# Nanobody mutants against a toxin from Alphaproteobacteria

Target, a toxin from Alphaproteobacteria: MPVKRTPQAEADLINIFLESAQRFGTKQAEIYAAKLSACFELLETMPSMARERLEISPPVRVHFHGSHVIVYAVEGDDILLLRVLHERRDWERELQ

Starting nanobody, numbered sequentially along the chain: QLQLVESGGGLVQAGGSMRLSCAASGTGIVLGMGWHRQAPGKQRELVARIYKDTTSYDDSVKGRFTISRDNTKNTVYLQMNSLKVEDTAVYYCAAAGLDRGGGLDLRWYWGQGTQVTVSS

In silico complex, binder last:
Amino acid sequence: MPVKRTPQAEADLINIFLESAQRFGTKQAEIYAAKLSACFELLETMPSMARERLEISPPVRVHFHGSHVIVYAVEGDDILLLRVLHERRDWERELQ
Amino acid sequence: QLQLVESGGGLVQAGGSMRLSCAASGTGIVLGMGWHRQAPGKQRELVARIYKDTTSYDDSVKGRFTISRDNTKNTVYLQMNSLKVEDTAVYYCAAAGLDRGGGLDLRWYWGQGTQVTVSS
């Protein structure tokens, strides 16, 4: 996988996949996982498409996709996934 | 790619017990495992799932079925007690897998199924 991710981001993605399968079925979980993966590829091609959130320290970039918030940083020509959090959680507080 | 092999199915009388086993082998990381079933004329449905310390069961089997996992072997078990004719189905082992080699490719893998027939 070309997208770099922290251990916490990986755990977030795993939990999303398993919860989705439990709630909506395994086929729907695979569909959503594929959509998230495509979203990460898009972010890799255009790392600055989401504005930098300077109100968060250290600053991160935040992209909304489906019911989740993708939190990432730009590292050279690549991105680093920091977290993938549910949009209804207090994700701004969790980034502090 | 993960491969899943079920065993333990067969014929049993109502009220009886049966234990299914499923071993996962191959490449990739096995995250969660579980059992689904498909009765004649019905869609495949979740029976039980286990991931780390979390289990979940379909309401129709709670108290009668117990899922467990051998943490060292990527093997899952389904102990089925107090079997009913309505439990007759093909039981499929399922595993959520992550393919480390290709990146973050999350998929569900399935066994070929094992027939469980409960006679009255």
């Amino acid at each position: 996988m070309p997208v770099k991710r922290t251990p916490q981001a990986e755990a977030d993605l795993i939990n999303i996949f398993l919860e989705s399968a439990q709630r909506f079925g395994t086929k729907q979980a695979e569909i959503y996982a594929a959509k998230l993966s495509a979203c990460f590829e898009l972010l890799e091609t255009m790392p600055s498409m989401a504005r930098e959130r300077l109100e968060i320290s250290p600053p991160v970039r935040v992209h909304f996709h489906g019911s989740h918030v993708i939190v990432y940083a730009v590292e050279g020509d690549d991105i680093l996934l920091l977290r993938v959090l549910h949009e209804r959680r207090d994700w701004e507080r969790e980034l502090q | 790619q993960l491969q899943l092999v079920e065993s333990g199915g067969g014929l049993v009388q109502a009220g009886g017990s049966m234990r299914l086993s499923c071993a996962a082998s191959g490449t990739g990381i096995v995250l969660g495992m579980g059992w689904h079933r498909q009765a004649p004329g019905k869609q495949r449905e979740l029976v039980a799932r286990i991931y780390k310390d979390t289990t979940s069961y379909d309401d129709s089997v709670k108290g009668r079925f117990t899922i467990s996992r051998d943490n060292t072997k990527n093997t899952v078990y389904l102990q089925m007690n107090s079997l009913k004719v309505e439990d007759t189905a093909v039981y499929y082992c399922a595993a959520a897998g992550l393919d480390r080699g290709g990146g973050l490719d999350l998929r569900w893998y399935w066994g070929q199924g094992t027939q469980v027939t409960v006679s009255s």

All structures and binding effects described here were predicted by computation, and none was measured.

## W108→L

In the starting nanobody, which served as the first reference, CDR3 residue W108 lay against target F17, L18, A21, T26 and E30, and its backbone hydrogen-bonded to E30. Predicted affinity fell with leucine. The mutant could not be placed reliably, perhaps because leucine covered too little of this broad helical patch.

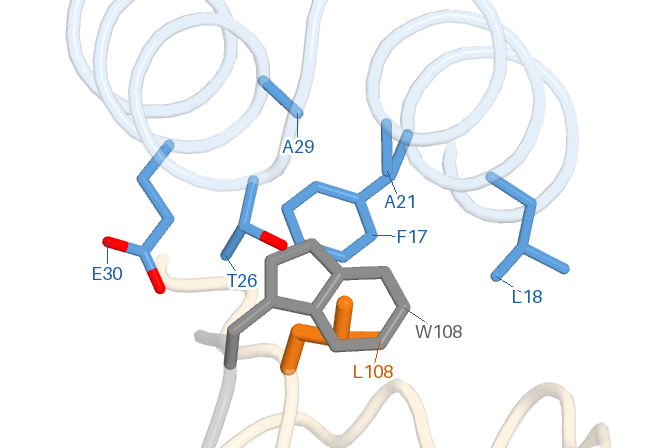
W108→L near target F17, L18 and T26, with the old side chain in gray, the new one in orange and target residues in blue. Each close-up shows one of several predicted models, with close polar atoms joined by dashes; the text counts only contacts that most of the models share.

## D105→H

D105 in CDR3 had no consistent contact with the target. The histidine mutant was a better predicted binder and became the reference. H105 rested against target A33, A34 and S37, while binder L106 gained contact with target I14 and binder W108 formed a hydrogen bond to the backbone of target T26. The ring probably suited these small helical residues better than a carboxylate did, helping to seat the loop.

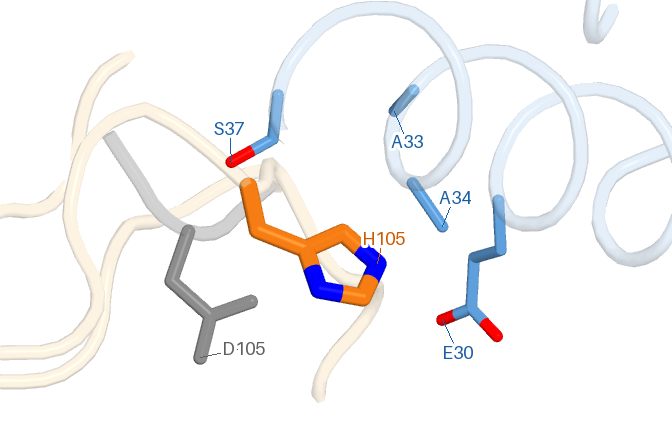
D105→H beside target A33, A34 and S37.

## L104→I

CDR3 residue L104 sat among target V3, R5, L13 and F40. With isoleucine, predicted affinity fell sharply. No dependable binding mode emerged. Because the two side chains are isomers, the loss suggested that shape mattered here as well as hydrophobicity.

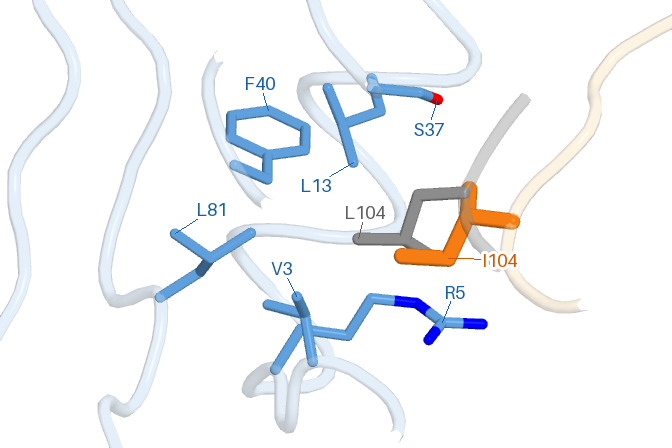
L104→I among target V3, R5, L13 and F40.

## Y51→I

Y51 in CDR2 covered target I14 and L18. Isoleucine made a much poorer predicted binder. I51 retained only L18, binder H105 lost target A33 and A34, and the bond from binder W108 to target T26 disappeared. Binder R100 also approached the like-charged target R5. The smaller side chain apparently could not span the same stretch of helix.

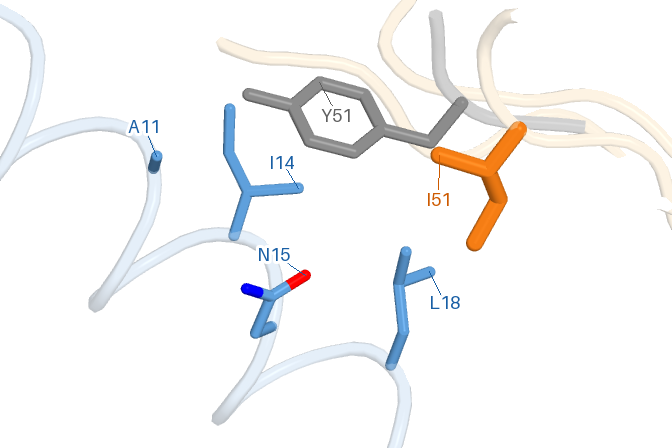
Y51→I beside target I14 and L18.

## G32→F

G32 in CDR1 only grazed target I14. A large fall in predicted affinity followed its mutation to phenylalanine. The complex was not modelled with confidence, and the ring was probably too bulky for the space beside the target helix.

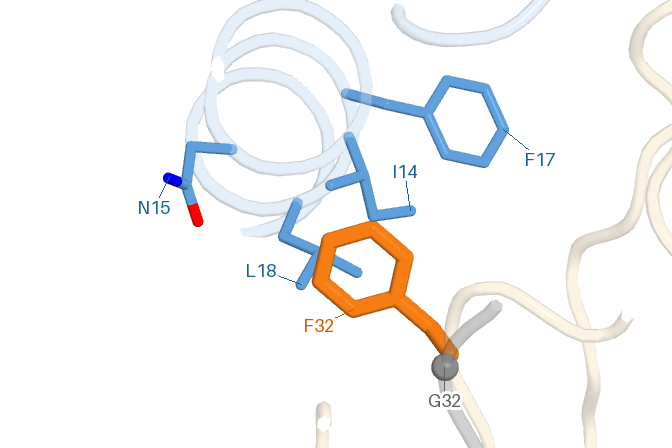
G32→F overlaid on the reference pose, near target I14, F17 and L18.

## R107→H

R107 in CDR3 made marginal contact with target F17 and E30. The histidine mutant was a far poorer predicted binder. Its position on the target was uncertain. Loss of positive charge near E30 may have contributed, but such light contacts did not explain the size of the effect.

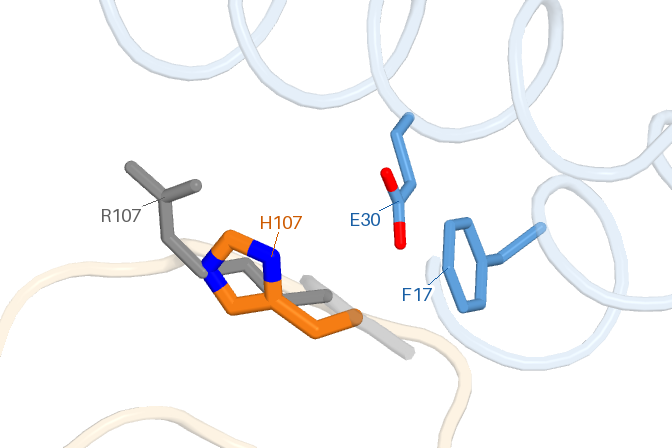
R107→H beside target F17 and E30.

## L106→D

CDR3 residue L106 nestled against target L13, I14 and F17. Aspartate caused predicted affinity to fall steeply. No reliable pose was found, consistent with the cost of burying a charge against nonpolar side chains.

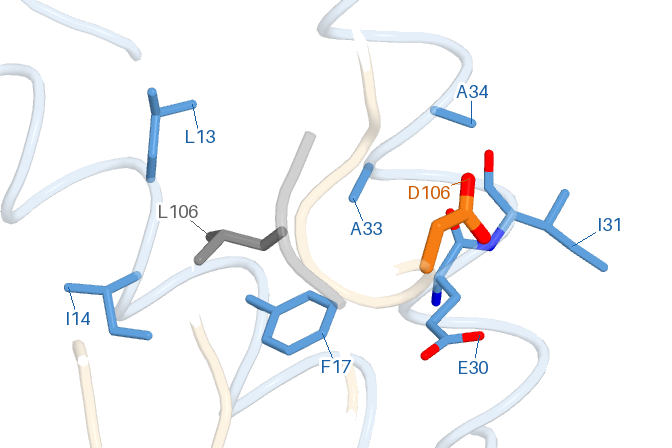
L106→D overlaid on the reference pose, near target L13, I14 and F17.

## H105→I

The histidine introduced at CDR3 position 105 touched target A33, A34 and S37. Exchanging it for isoleucine gave a much poorer predicted binder. The mutant had no well-defined placement, which suggested that a branched aliphatic group could not stand in for the flat, polar ring.

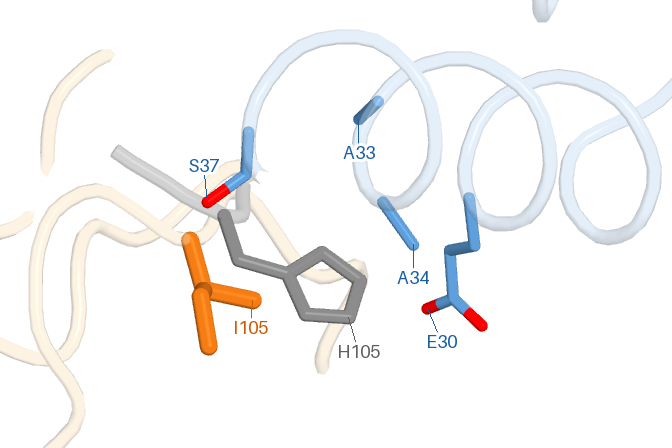
H105→I beside target A33, A34 and S37.

## Y51→F

This mutation removed the hydroxyl from CDR2 residue Y51, which lay on target I14 and L18. Predicted affinity fell a long way. The model yielded no trustworthy complex. The hydroxyl thus seemed important, although the contacts did not reveal why.

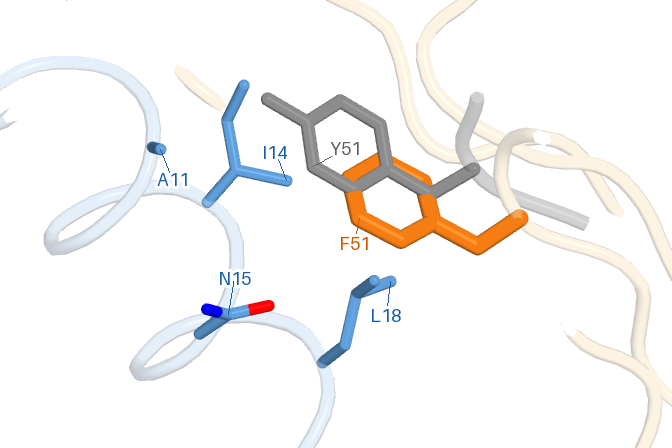
Y51→F near target A11, I14, N15 and L18.

## S56→T

S56 in CDR2 lacked a stable partner on the target. Predicted affinity rose with threonine, and this mutant, which also carried H105, became the reference. T56 just brushed target Q22, while binder R49 lost its hydrogen bond to that residue. These changes did not account for the gain.

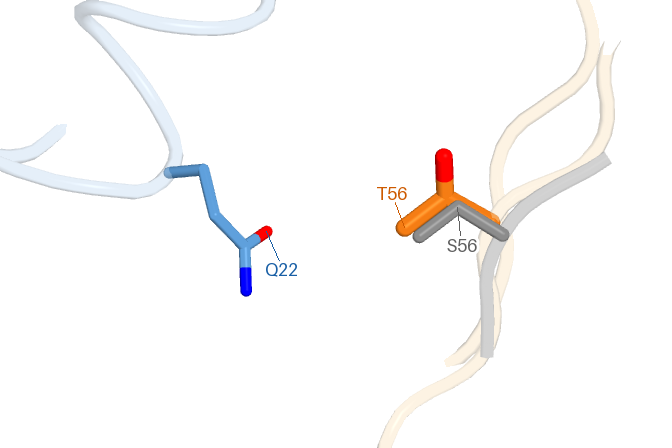
S56→T beside target Q22.

## L104→F

L104 in CDR3 still contacted target V3, R5, L13 and F40. The phenylalanine mutant was a poorer predicted binder. F104 kept R5 and L13 and reached target E10, but left V3 and F40. Although binder R100 gained a salt bridge with E10, binder H105 lost target A34, binder L106 lost target L13, and binder W108 lost its bond to target T26. The larger ring probably displaced the loop.

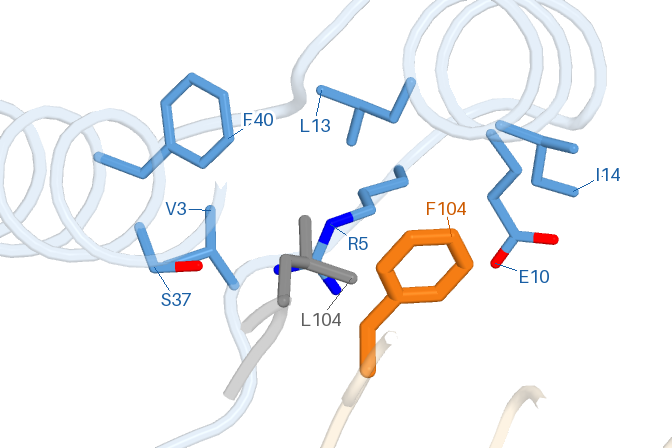
L104→F among target V3, R5, E10, L13 and F40.

## Y51→F in the T56 background

With T56 present, CDR2 residue Y51 remained against target I14 and L18. Phenylalanine again produced a far poorer predicted binder. Its pose was unresolved, so the apparent need for the hydroxyl persisted without a structural explanation.

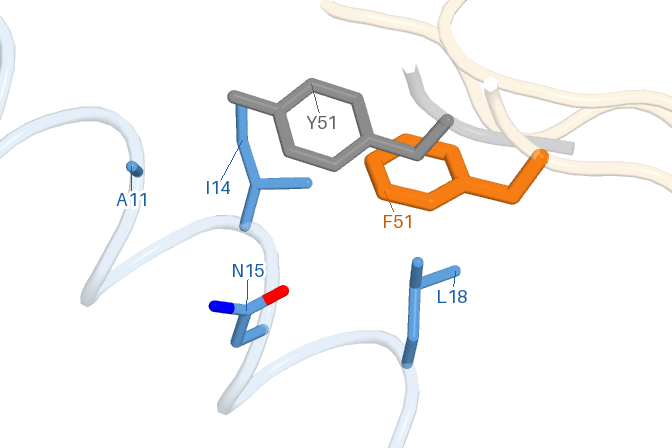
Y51→F beside target I14 and L18.

## W108→M

CDR3 residue W108 spanned target F17, L18, A21, T26 and E30, with hydrogen bonds to T26 and E30. Methionine lowered predicted affinity. M108 kept F17, L18, T26 and the backbone bond to E30, but lost the packing against A21 and E30 and the bond to T26. Binder Y51 shifted from target L18 to A11, and binder L104 and H105 gained hydrogen bonds to target S37 and E30, respectively. These apparently could not make up for the breadth and NH donor of the indole.

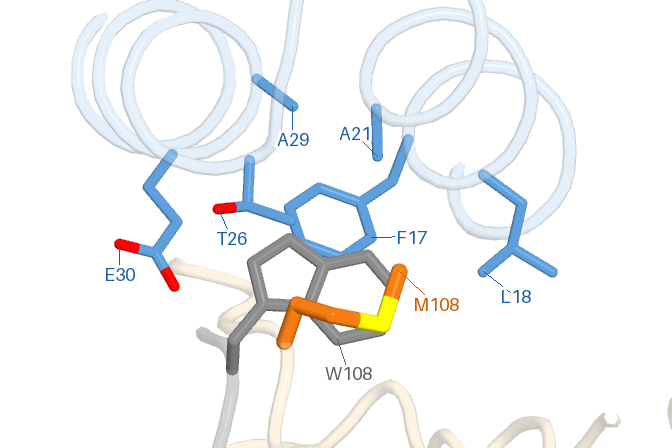
W108→M near target F17, L18, A21, T26 and E30.

## W108→L in the H105/T56 background

Leucine replaced a W108 that now hydrogen-bonded to the backbone of target T26, in addition to its original contacts from F17 to E30. The fall in predicted affinity was large. No convincing pose remained, plausibly because leucine supplied neither that bond nor a broad aromatic face.

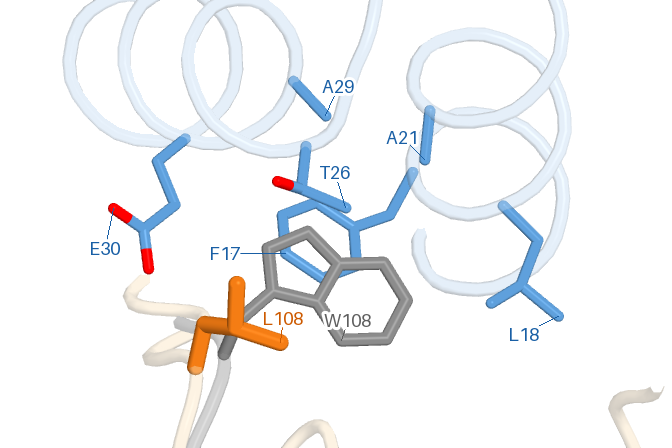
W108→L overlaid on the reference pose, near target F17, T26 and E30.

## R107→H in the T56 background

R107 in CDR3 continued to skim target F17 and E30. Histidine made a poorer predicted binder. H107 kept both light contacts, but binder W108 lost its hydrogen bond to target T26. Arginine may therefore have helped to position the neighbouring tryptophan.

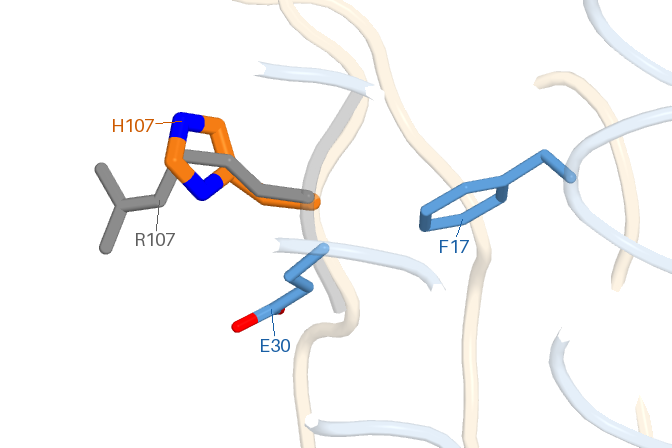
R107→H near target F17 and E30.

## G32→A

This mutation added a methyl group to CDR1 residue G32, which scarcely reached target I14. Predicted affinity rose, and the mutant became the reference, retaining H105 and T56. A32 packed against target L18. The methyl probably filled a gap too small for phenylalanine.

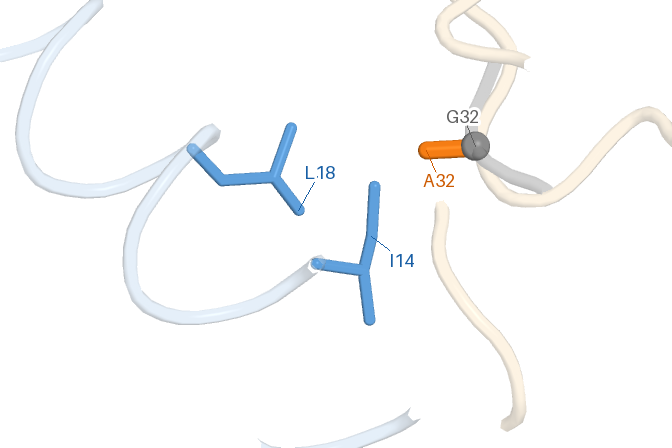
G32→A beside target I14 and L18.

## L104→Y

In the new reference, CDR3 residue L104 touched target L81 as well as V3, R5, L13 and F40. The tyrosine mutant was a much poorer predicted binder. Y104 gained a backbone hydrogen bond to target S37 but lost V3 and L81. Binder L106 also left target L13, and binder W108 lost its bond to target T26. As with phenylalanine, the ring seemed to fit badly and unsettle the rest of CDR3.

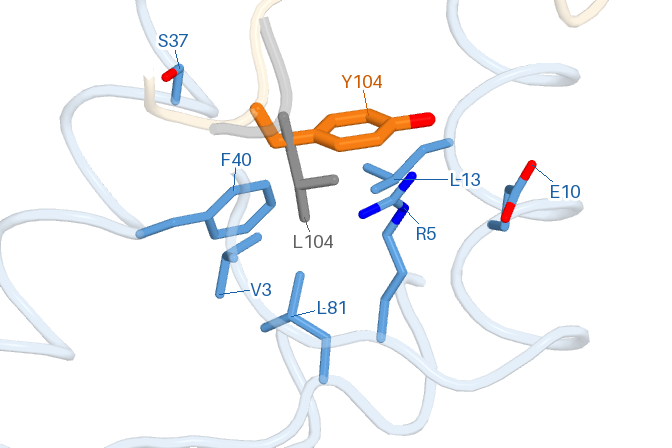
L104→Y among target V3, R5, L13, F40 and L81.

## A96→D

A96 in CDR3 abutted target F17. Predicted affinity fell heavily with aspartate. The mutant could not be positioned with confidence, probably because a carboxylate was unfavourable against the nonpolar ring.

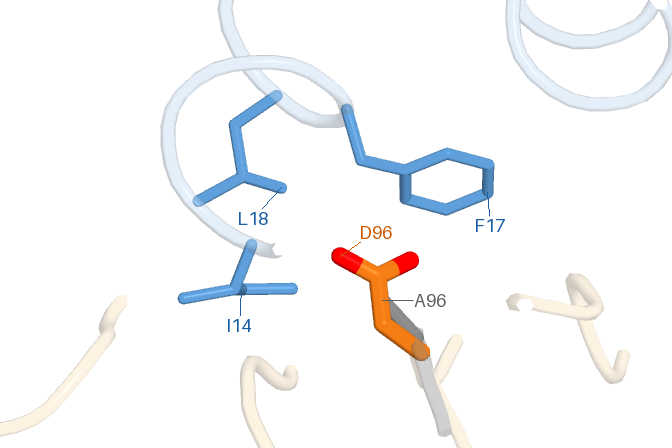
A96→D overlaid on the reference pose, near target I14, F17 and L18.

## G103→R

G103 in CDR3 made no persistent target contact. Arginine left predicted affinity essentially unchanged, and the mutation was not carried forward. R103 found no steady partner either, and presumably remained exposed to solvent.

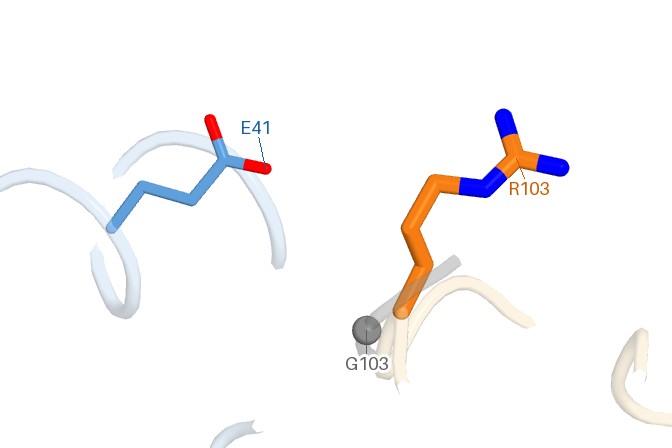
G103→R shown with target E41.

## G32→A/S56→T/D105→H

The best design overall combined these mutations. It was a far better predicted binder than the starting nanobody, and its interface was modelled with confidence.

Final nanobody: QLQLVESGGGLVQAGGSMRLSCAASGTGIVLAMGWHRQAPGKQRELVARIYKDTTTYDDSVKGRFTISRDNTKNTVYLQMNSLKVEDTAVYYCAAAGLDRGGGLHLRWYWGQGTQVTVSS

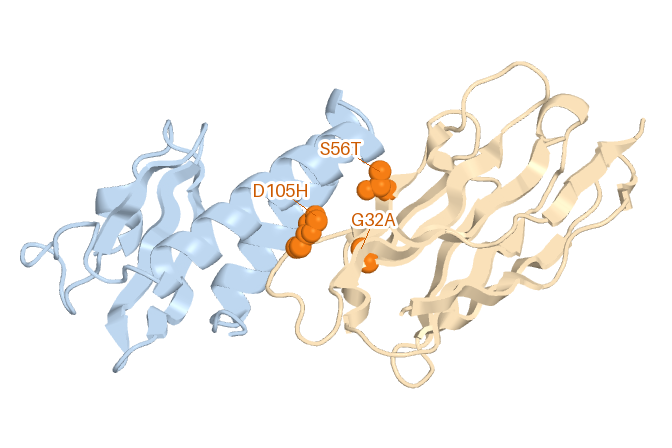
The whole final complex, with the target in pale blue, the binder in pale orange and the side chains of G32→A/S56→T/D105→H as orange spheres.

## What the predictions favoured

The predictions favoured closely fitted, largely nonpolar coverage of the target's helical residues L13, I14, F17 and L18. Binder CDR3 carried much of the interface. It did best with tryptophan at 108 for broad packing and a hydrogen bond to target T26, leucine at 104 among target V3, L13, F40 and L81, and nonpolar L106 and A96 against target F17. Histidine at binder position 105 suited target A33, A34 and S37, and arginine was preferred to histidine at 107.

Elsewhere in the binder, tyrosine was favoured at 51, over target I14 and L18, and alanine at 32, against L18. Threonine at 56 helped for reasons that remained unclear. Binder L31, R49 and W110 added contacts but were not varied.

The changes to avoid, according to the predictions, were aspartate at binder positions 96 and 106, a bulky ring at 32, aromatic residues at 104, isoleucine at 104 or 105, smaller aliphatic side chains at 108, and even conservative replacement of Y51.